The target is a DUF7793 domain-containing protein from Brumimicrobium, possibly a single domain of it.

Target sequence: MKVIVKKSLGYADVTIYDNDIFHTHVLSAKPLTLEQAKEITNFRMTNMKGRKALMLSTGEDRYIIPTQEALDYIQSTNRAATVKGDAFVIKSLSQRLFIKTVNNLRKMQTPVSFFASNQKAIDWLLRIKS

Starting antibody Fv, with heavy (HC) and light (LC) chains each numbered sequentially: VH: EVQLQESGPSLVKPSQTLSLTCSVTGDSVTNGAWSWIRKFPGNKLEYMGYIFDDGDTFYHPSLKSRISITRDTSKNQHYLQLSSVTTEDTATYYCANAVKNYWGEGTLVTVSA VL: DIVLTQSPATLSVTPGDSVSLSCRASQSISFRLHWYQQKSHESPRLLIKYASTLQSGIPSRFSGSGSGTDFTLSINSVETEDFGMYFCQQLYEDLLTFGGGTKLEIK

Computed backbone of the complex, before any changes:
């Protein structure tokens, strides 16, 4: 897959690919804020022009729960209308267990899945695209 | 309501393979993380490993050469295989769901000549 | 490997006493610690998840505190049904480990 556009936001790097994958690579060790979630969404909506995104989320070793306001925004019907699915790359099995136990992503209105590798996540997202 | 039931032999000879089945009712074996834990004489607990809903497994490093955790979604069961057992593998074996924290009743397995 | 050291190994009390059980981790595990109870002839039962979150159906006399390396399970006014084994478990890394347990027994 080829890069269409990318931007560094400081706390994260965002990339749009020619297969409708929107990749967010989180760099910050702090919870994602509402303002940051809106900035990512504005970039995505501007550059994808109404096409639904296949969301790929990657980051450092530890999953960091966004602020409650950011979670509410990410779980919203308005966001769900612009997204086909969410794949999270979380390499640690204990972190995958943590996320499932705290139940934060169960309120997502899109298909959500977790993977240990970027390639498995990409493969899953491309199956949803079809 | 969710029920977990361990089944298998209560006595196994050294060098044999211990095989246990966890039968699940009231939930799907593909939902969450399904695990095996054992309790040794002296009340020490050991998390042996688990299988996630995507089929990924994790095994205790000391067991990695001898352990296999698998599942059969059509029977709604998951399985423990532990090869080359010794008397040090004598324990009560539990199956569990790590996400929802359901535990089976446990089954005592004695390894003895 | 993360080692969890529980103390004391045995705690003898009279019903009505208030007690604290200790779990110390060999390295910081943030708040990634569970507390379990196991009564005789029963399976382990989750009491507290992630250091301080009391599970549904567990009496409010149970509470958990701590972070980093030092964790405490507190029982206010022990009841006869509370006697048994108590285990801590860390969920900080993929190799999930348990403490050695504390036996709570009647004096």
């Amino acid at each position: 897959m080829k890069v269409i556009v990318k931007k560094s936001l400081g706390y994260a790097d965002v990339t749009i690919y020619d297969n409708d994958i929107f990749h967010t690579h989180v760099l910050s060790a702090k919870p994602l804020t509402l303002e940051q979630a809106k900035e990512i969404t504005n970039f995505r909506m501007t550059n994808m022009k109404g096409r639904k995104a296949l969301m790929l989320s990657t980051g450092e070793d530890r999953y960091i729960i966004p602020t409650q306001e950011a979670l509410d925004y990410i779980q919203s019907t308005n966001r769900a209308a612009t997204v086909k699915g969410d794949a999270f790359v979380i390499k640690s099995l204990s972190q995958r267990l943590f996320i499932k136990t705290v139940n934060n992503l169960r309120k997502m209105q899109t298909p959500v899945s977790f993977f240990a590798s970027n390639q498995k996540a990409i493969d899953w997202l491309l199956r949803i695209k079809s | 309501e969710v029920q977990l039931q361990e089944s298998g032999p209560s006595l196994v000879k050294p060098s044999q393979t211990l095989s246990l089945t966890c039968s699940v009712t009231g939930d799907s074996v593909t939902n969450g993380a399904w695990s095996w834990i054992r309790k040794f004489p002296g009340n020490k607990l050991e998390y042996m490993g688990y299988i996630f809903d995507d089929g990924d497994t994790f095994y205790h490093p000391s067991l990695k050469s001898r352990i296999s955790i698998t599942r059969d979604t059509s029977k709604n069961q998951h399985y423990l295989q532990l090869s080359s057992v010794t008397t040090e593998d004598t324990a009560t074996y539990y199956c569990a769901n790590a996400v929802k924290n359901y535990w089976g009743e446990g089954t005592l397995v004695t390894v003895s000549a | 490997d993360i080692v969890l050291t529980q103390s004391p190994a045995t705690l003898s009390v009279t019903p009505g006493d208030s007690v604290s059980l200790s779990c110390r981790a060999s390295q910081s595990i943030s708040f990634r610690l569970h507390w379990y109870q196991q009564k005789s002839h029963e399976s382990p039962r989750l009491l507290i998840k992630y250091a301080s979150t009391l599970q549904s159906g567990i009496p409010s006399r149970f509470s958990g505190s701590g972070s980093g390396t030092d964790f405490t399970l507190s029982i206010n006014s022990v009841e006869t049904e509370d006697f048994g084994m108590y285990f801590c478990q860390q969920l900080y890394e993929d190799l999930l480990t348990f403490g050695g347990g504390t036996k709570l027994e009647i004096k």

All structures and effects on binding described here are computed predictions, not measurements.

The first mutant changes HC Tyr50 to Ser and LC Leu96 to Ala. The tyrosine packs against target Leu93, while the leucine grazes target Leu97. The pair is predicted to destabilize the complex, and the starting design remains the running best. No reliable pose emerges. Both replacements shrink side chains, which may leave these target leucines poorly covered.

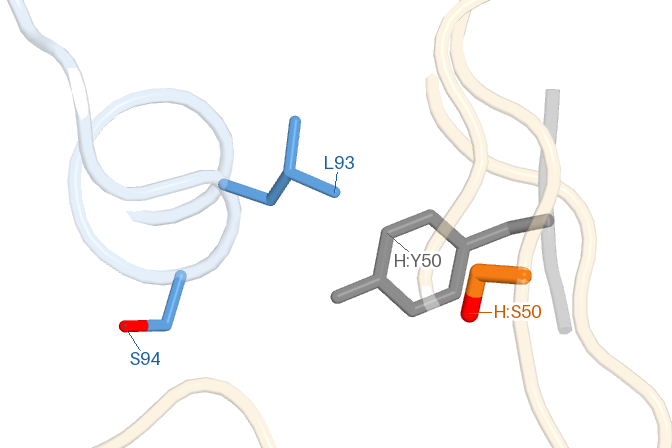
HC Tyr50 to Ser beside target Leu93 and Ser94, with the old side chain gray, the new one orange and target residues blue. Each close-up shows one of several predicted models, with close polar atoms joined by dashes; a bond that most other predictions lack is treated as absent in the text.

Next come LC Arg32 to Ser and LC Asp94 to Thr. The arginine touches target Phe98 and hydrogen-bonds to Gln95, but lies near the like-charged Arg62. The aspartate hydrogen-bonds to target Ser92 and the backbone of Leu93 and Ser94. This mutant is predicted to destabilize the complex severely and is dropped. Its pose is uncertain, but threonine plausibly cannot reproduce the carboxylate's hydrogen bonds.

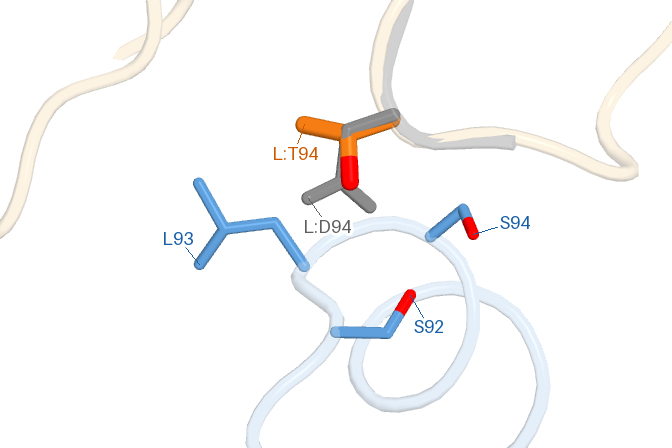
LC Asp94 to Thr, overlaid on the earlier pose, with target Ser92, Leu93 and Ser94.

HC Ala98 to Phe is paired with LC Asp94 to Ile. The alanine rests on target Leu97, and the aspartate binds the target's Ser92 to Ser94 stretch. Together they are predicted to destabilize the complex. The mutant cannot be placed with confidence. Isoleucine has no side-chain hydrogen-bond acceptor, and phenylalanine may be too large for the alanine's space.

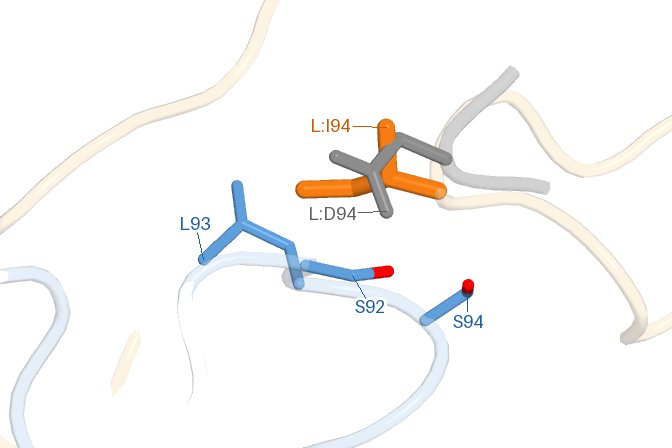
LC Asp94 to Ile, overlaid on the earlier pose, with target Ser92, Leu93 and Ser94.

Another mutant changes HC Asp53 to Phe and LC Tyr92 to His. The aspartate forms a salt bridge with target Lys100, while the tyrosine lies against target Arg62 and makes a backbone hydrogen bond to Ser94. The prediction is a destabilized complex, again without a dependable pose. Losing the charge pair is one possible cause, reduced packing by histidine another.

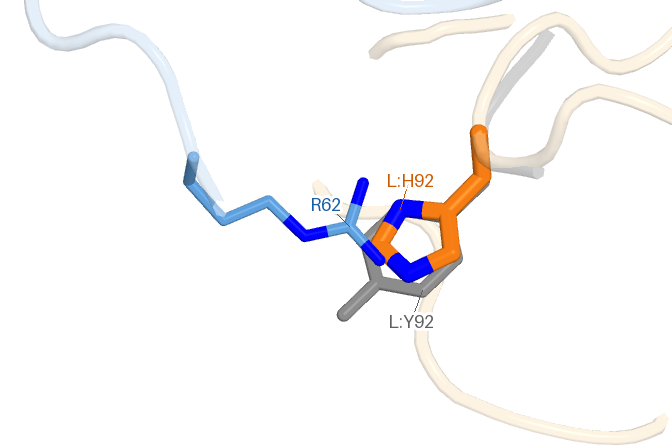
LC Tyr92 to His, overlaid on the earlier pose, with target Arg62.

HC Asp54 to Arg comes with LC Leu91 to Val. The aspartate pairs with target Arg96, and the leucine only brushes target Ser94. These replacements are predicted to destabilize the complex. The new contacts are unresolved, but the charge reversal would set one arginine against another where a salt bridge had been.

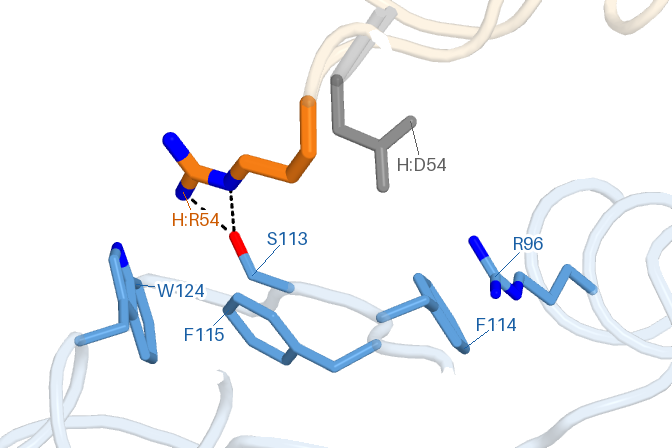
HC Asp54 to Arg, with target Arg96, Phe114 and nearby residues.

HC Asp54 to Ile and LC Asp94 to Gly alter the partners of target Arg96 and of target Ser92 to Ser94, respectively. A large destabilization is predicted, so the starting design is still the running best. No convincing pose is found. Neither new residue can supply a carboxylate's interactions, which fits the earlier losses at both positions, although neither position is tested alone.

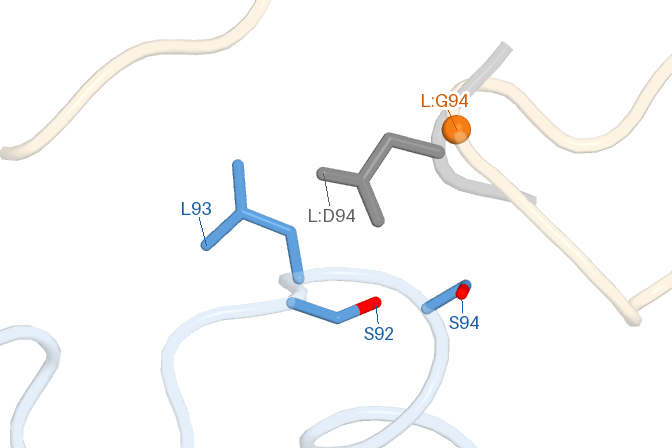
LC Asp94 to Gly, overlaid on the earlier pose, with target Ser92, Leu93 and Ser94.

The next mutant carries HC Asn31 to Asp and LC Phe31 to Tyr. The asparagine has no steady target contact, and the phenylalanine packs against target Phe98. The pair is predicted to stabilize the complex and becomes the running best. The tyrosine keeps the Phe98 contact, the aspartate finds no steady partner, and HC Phe58 loses its packing on target Leu93. These contacts do not explain the gain, though extra negative charge may suit this basic surface.

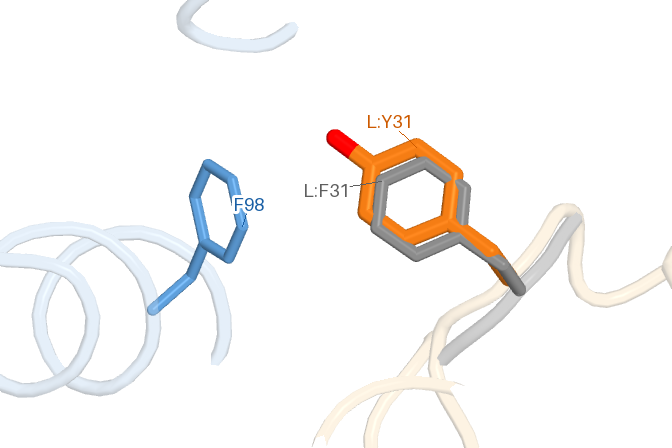
LC Phe31 to Tyr, with target Phe98.

On that background, LC Arg32 to Met joins LC Gln55 to His. The arginine touches target Phe98 near target Arg62, while the glutamine makes no consistent contact. Further stabilization of the complex is predicted, and both are carried forward. Methionine still packs on Phe98, and the histidine stays out of steady contact. The likely benefit is relief of repulsion from Arg62 while keeping a long nonpolar side chain, which serine did not offer.

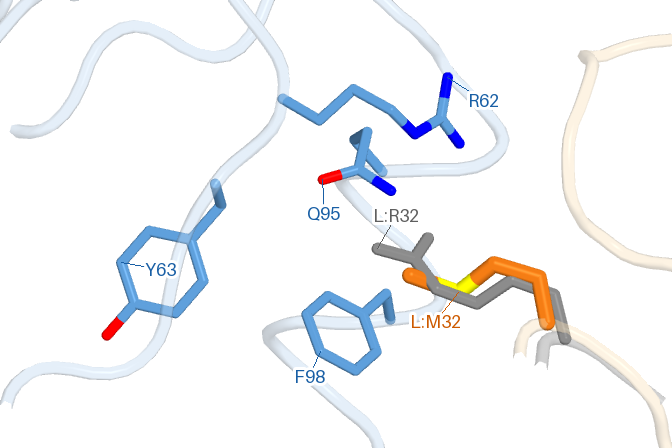
LC Arg32 to Met, with target Arg62, Tyr63, Gln95 and Phe98.

HC Phe58 to Tyr is combined with LC Tyr50 to His. The phenylalanine, marginal in an earlier model, here contacts target Leu93, and LC Tyr50 covers target Phe98, Thr101 and Val102. Against the running best, this mutant is predicted to destabilize the complex. The packing partners persist, and histidine even adds a hydrogen bond to Thr101. The contacts leave the loss unexplained, though a smaller, more polar ring may suit this patch less well.

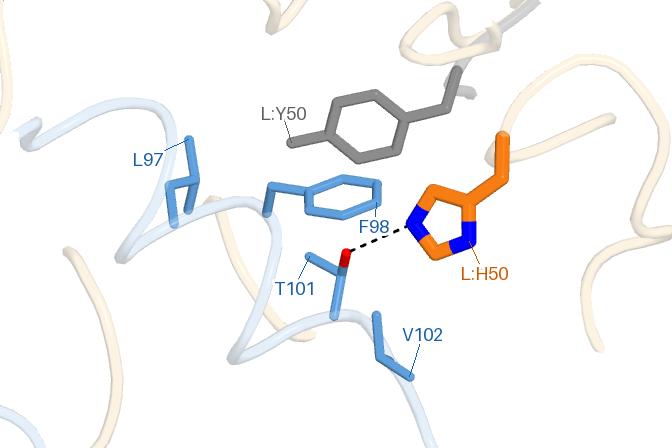
LC Tyr50 to His, with target Leu97, Phe98, Thr101 and Val102.

The same positions, facing target Leu93 and the Phe98 patch, next change from HC Phe58 to Leu and LC Tyr50 to Val. This too is predicted to destabilize the complex. Leucine keeps the Leu93 contact, but valine retains only Phe98. Gains elsewhere, including backbone-mediated hydrogen bonds from LC Tyr31 to target Pro66 and LC Glu93 to target Ser94, apparently do not compensate. As with histidine, tyrosine's broad ring may be missed.

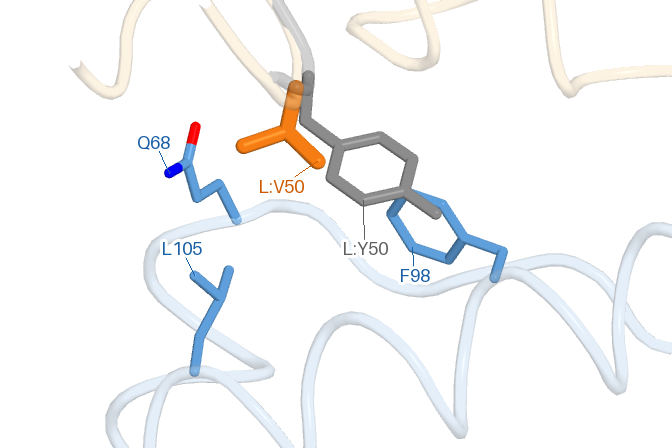
LC Tyr50 to Val, with the old binder overlaid on the new pose and target Gln68, Phe98 and Leu105 drawn.

HC Phe58 to Leu is then tried with LC Leu96 to Ile. The phenylalanine sits on target Leu93, and the LC leucine skims target Ser94 and Leu97. A less stable complex is predicted, leaving the running best in place. The Leu93 contact survives, isoleucine just reaches Leu97, and HC Val99 gains packing on Leu97. These small shifts offer no clear explanation.

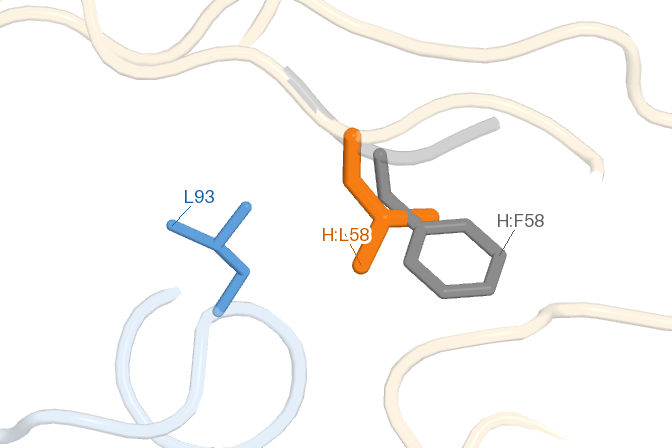
HC Phe58 to Leu, with target Leu93.

HC Val99 to Ile is accompanied by LC Ile29 to Val. The HC valine packs against target Lys100, whereas the LC isoleucine has no steady target contact. Predicted stability is essentially unchanged, and the mutant is not adopted. The new isoleucine meets the same lysine and the new valine finds no partner, suggesting that one methylene more or less matters little at these sites.

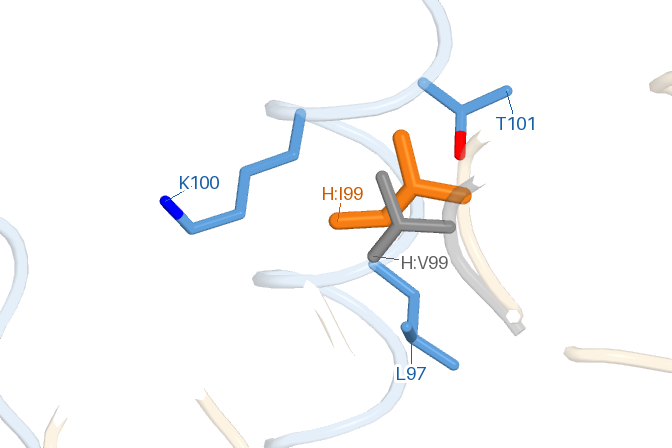
HC Val99 to Ile, with target Leu97, Lys100 and Thr101.

HC Val99 to Ser and LC Leu91 to Val change the residue against target Lys100 and one that grazes target Arg62 and Ser94. They are predicted to destabilize the complex. Serine still touches Lys100, and valine grazes only Ser94. Serine may cover the lysine's aliphatic stem less well than valine or isoleucine, but the LC replacement also appeared in an earlier destabilizing pair and could be responsible.

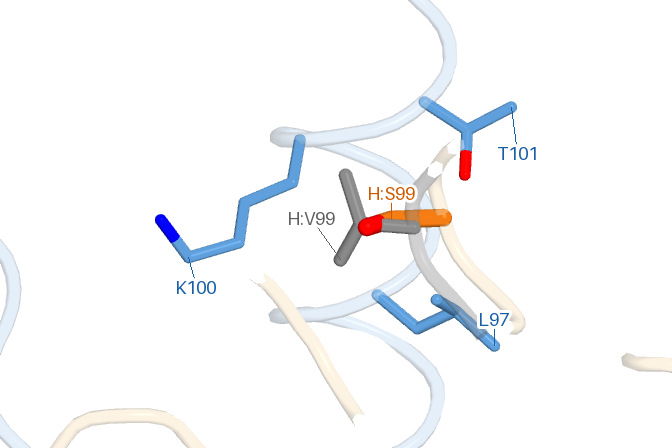
HC Val99 to Ser, with target Leu97, Lys100 and Thr101.

A further mutant has HC Asp56 to Gly and LC Lys49 to Leu. The aspartate forms salt bridges with target Arg96 and Lys120, and the lysine, a framework residue, lightly touches target Thr101. The pair is predicted to stabilize the complex greatly and becomes the running best. Glycine makes no steady contact, while leucine brushes Thr101 and Leu105. HC Phe52 trades target Lys100 for Phe114, LC Tyr31 packs on target Pro66 and hydrogen-bonds to its backbone, and LC Tyr92 leaves target Arg62. Glycine may let its loop settle differently, and leucine removes a charge from beside a nonpolar patch, but neither can be credited alone.

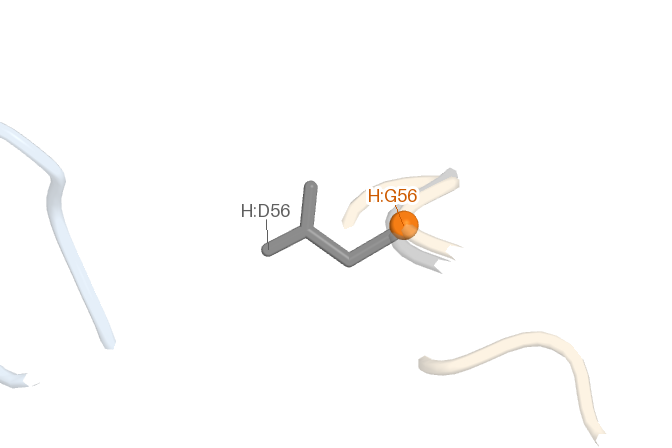
HC Asp56 to Gly, with the old binder overlaid on the new pose and no target residue close enough to draw.

HC Tyr50 to Phe is tested with HC Lys100 to Leu. The tyrosine packs on target Leu93, and the lysine just reaches target Asn104. This combination is predicted to destabilize the complex and is set aside. Phenylalanine keeps the Leu93 contact, but leucine has no steady partner. HC Phe58 gains packing on target Leu93 and HC Val99 on target Thr101. However, HC Asp53 loses its salt bridge to target Lys100 and HC Ala98 leaves target Leu97, which probably outweighs those gains.

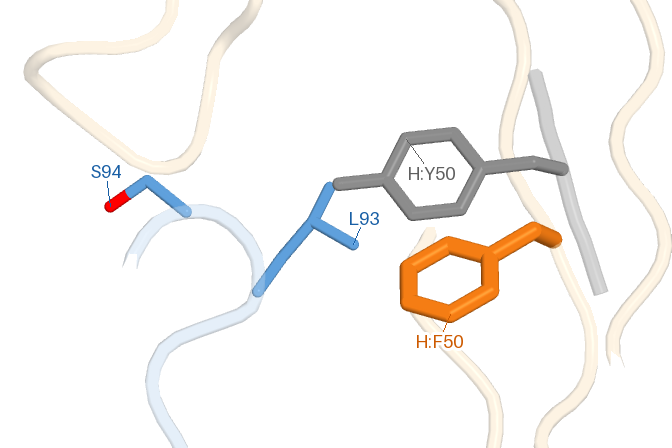
HC Tyr50 to Phe, with target Leu93 and Ser94.

HC Phe58 to Leu is also combined with HC Val99 to Thr. The phenylalanine now only grazes target Leu93, while the valine packs on target Leu97 and Lys100. The complex is predicted to be destabilized. Leucine packs on Leu93, and threonine keeps the valine's partners while adding a backbone hydrogen bond to target Thr101, but LC Tyr31 loses target Leu71. That loss may contribute, as may a polar hydroxyl in a nonpolar contact.

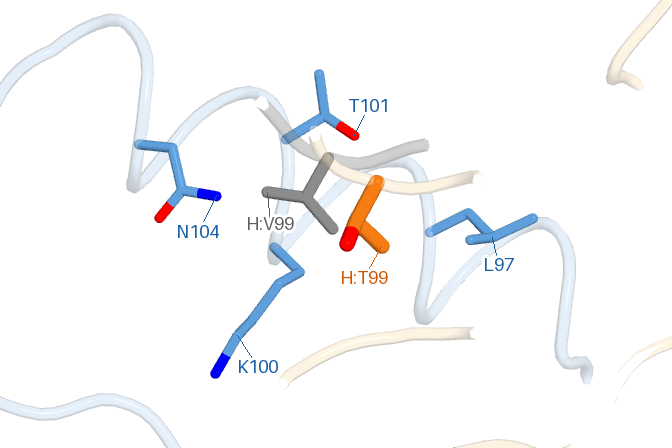
HC Val99 to Thr, with target Leu97, Lys100, Thr101 and Asn104.

The best design overall carries HC Asn31 to Asp, HC Asp56 to Gly, LC Phe31 to Tyr, LC Arg32 to Met, LC Lys49 to Leu and LC Gln55 to His. It is predicted to form a far more stable complex than the starting design, with a confidently modelled interface.

Final sequence: VH: EVQLQESGPSLVKPSQTLSLTCSVTGDSVTDGAWSWIRKFPGNKLEYMGYIFDDGGTFYHPSLKSRISITRDTSKNQHYLQLSSVTTEDTATYYCANAVKNYWGEGTLVTVSA VL: DIVLTQSPATLSVTPGDSVSLSCRASQSISYMLHWYQQKSHESPRLLILYASTLHSGIPSRFSGSGSGTDFTLSINSVETEDFGMYFCQQLYEDLLTFGGGTKLEIK

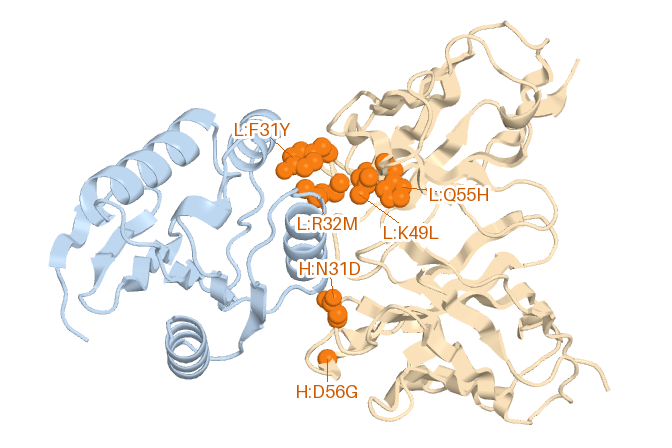
The whole final complex, with the target pale blue, the binder pale orange and side chains that differ from the start as orange spheres.

The predictions favor nonpolar cover for the target's helical Leu93, Leu97 and Phe98. HC Tyr50 takes Leu93, while HC Phe52, Ala98 and Val99 and LC Leu91 gather around Leu97. LC Tyr31, Met32 and Tyr50 surround Phe98, with Tyr31 extending across target Pro66 to Leu71. Carboxylates suit the polar sites: HC Asp54 pairs with target Arg96, HC Asp53 and Asp31 with target Lys100 in the final model, and LC Asp94 hydrogen-bonds along target Ser92 to Ser94.

Bearing in mind that every replacement was tested in a pair, the predictions argue against losing HC Asp53, HC Asp54 or LC Asp94, placing positive charge near target Arg62 or Arg96, replacing either Tyr50 or HC Phe58, and making HC Val99 polar. Not every salt bridge needs keeping, since the largest predicted gain comes with the loss of those made by HC Asp56.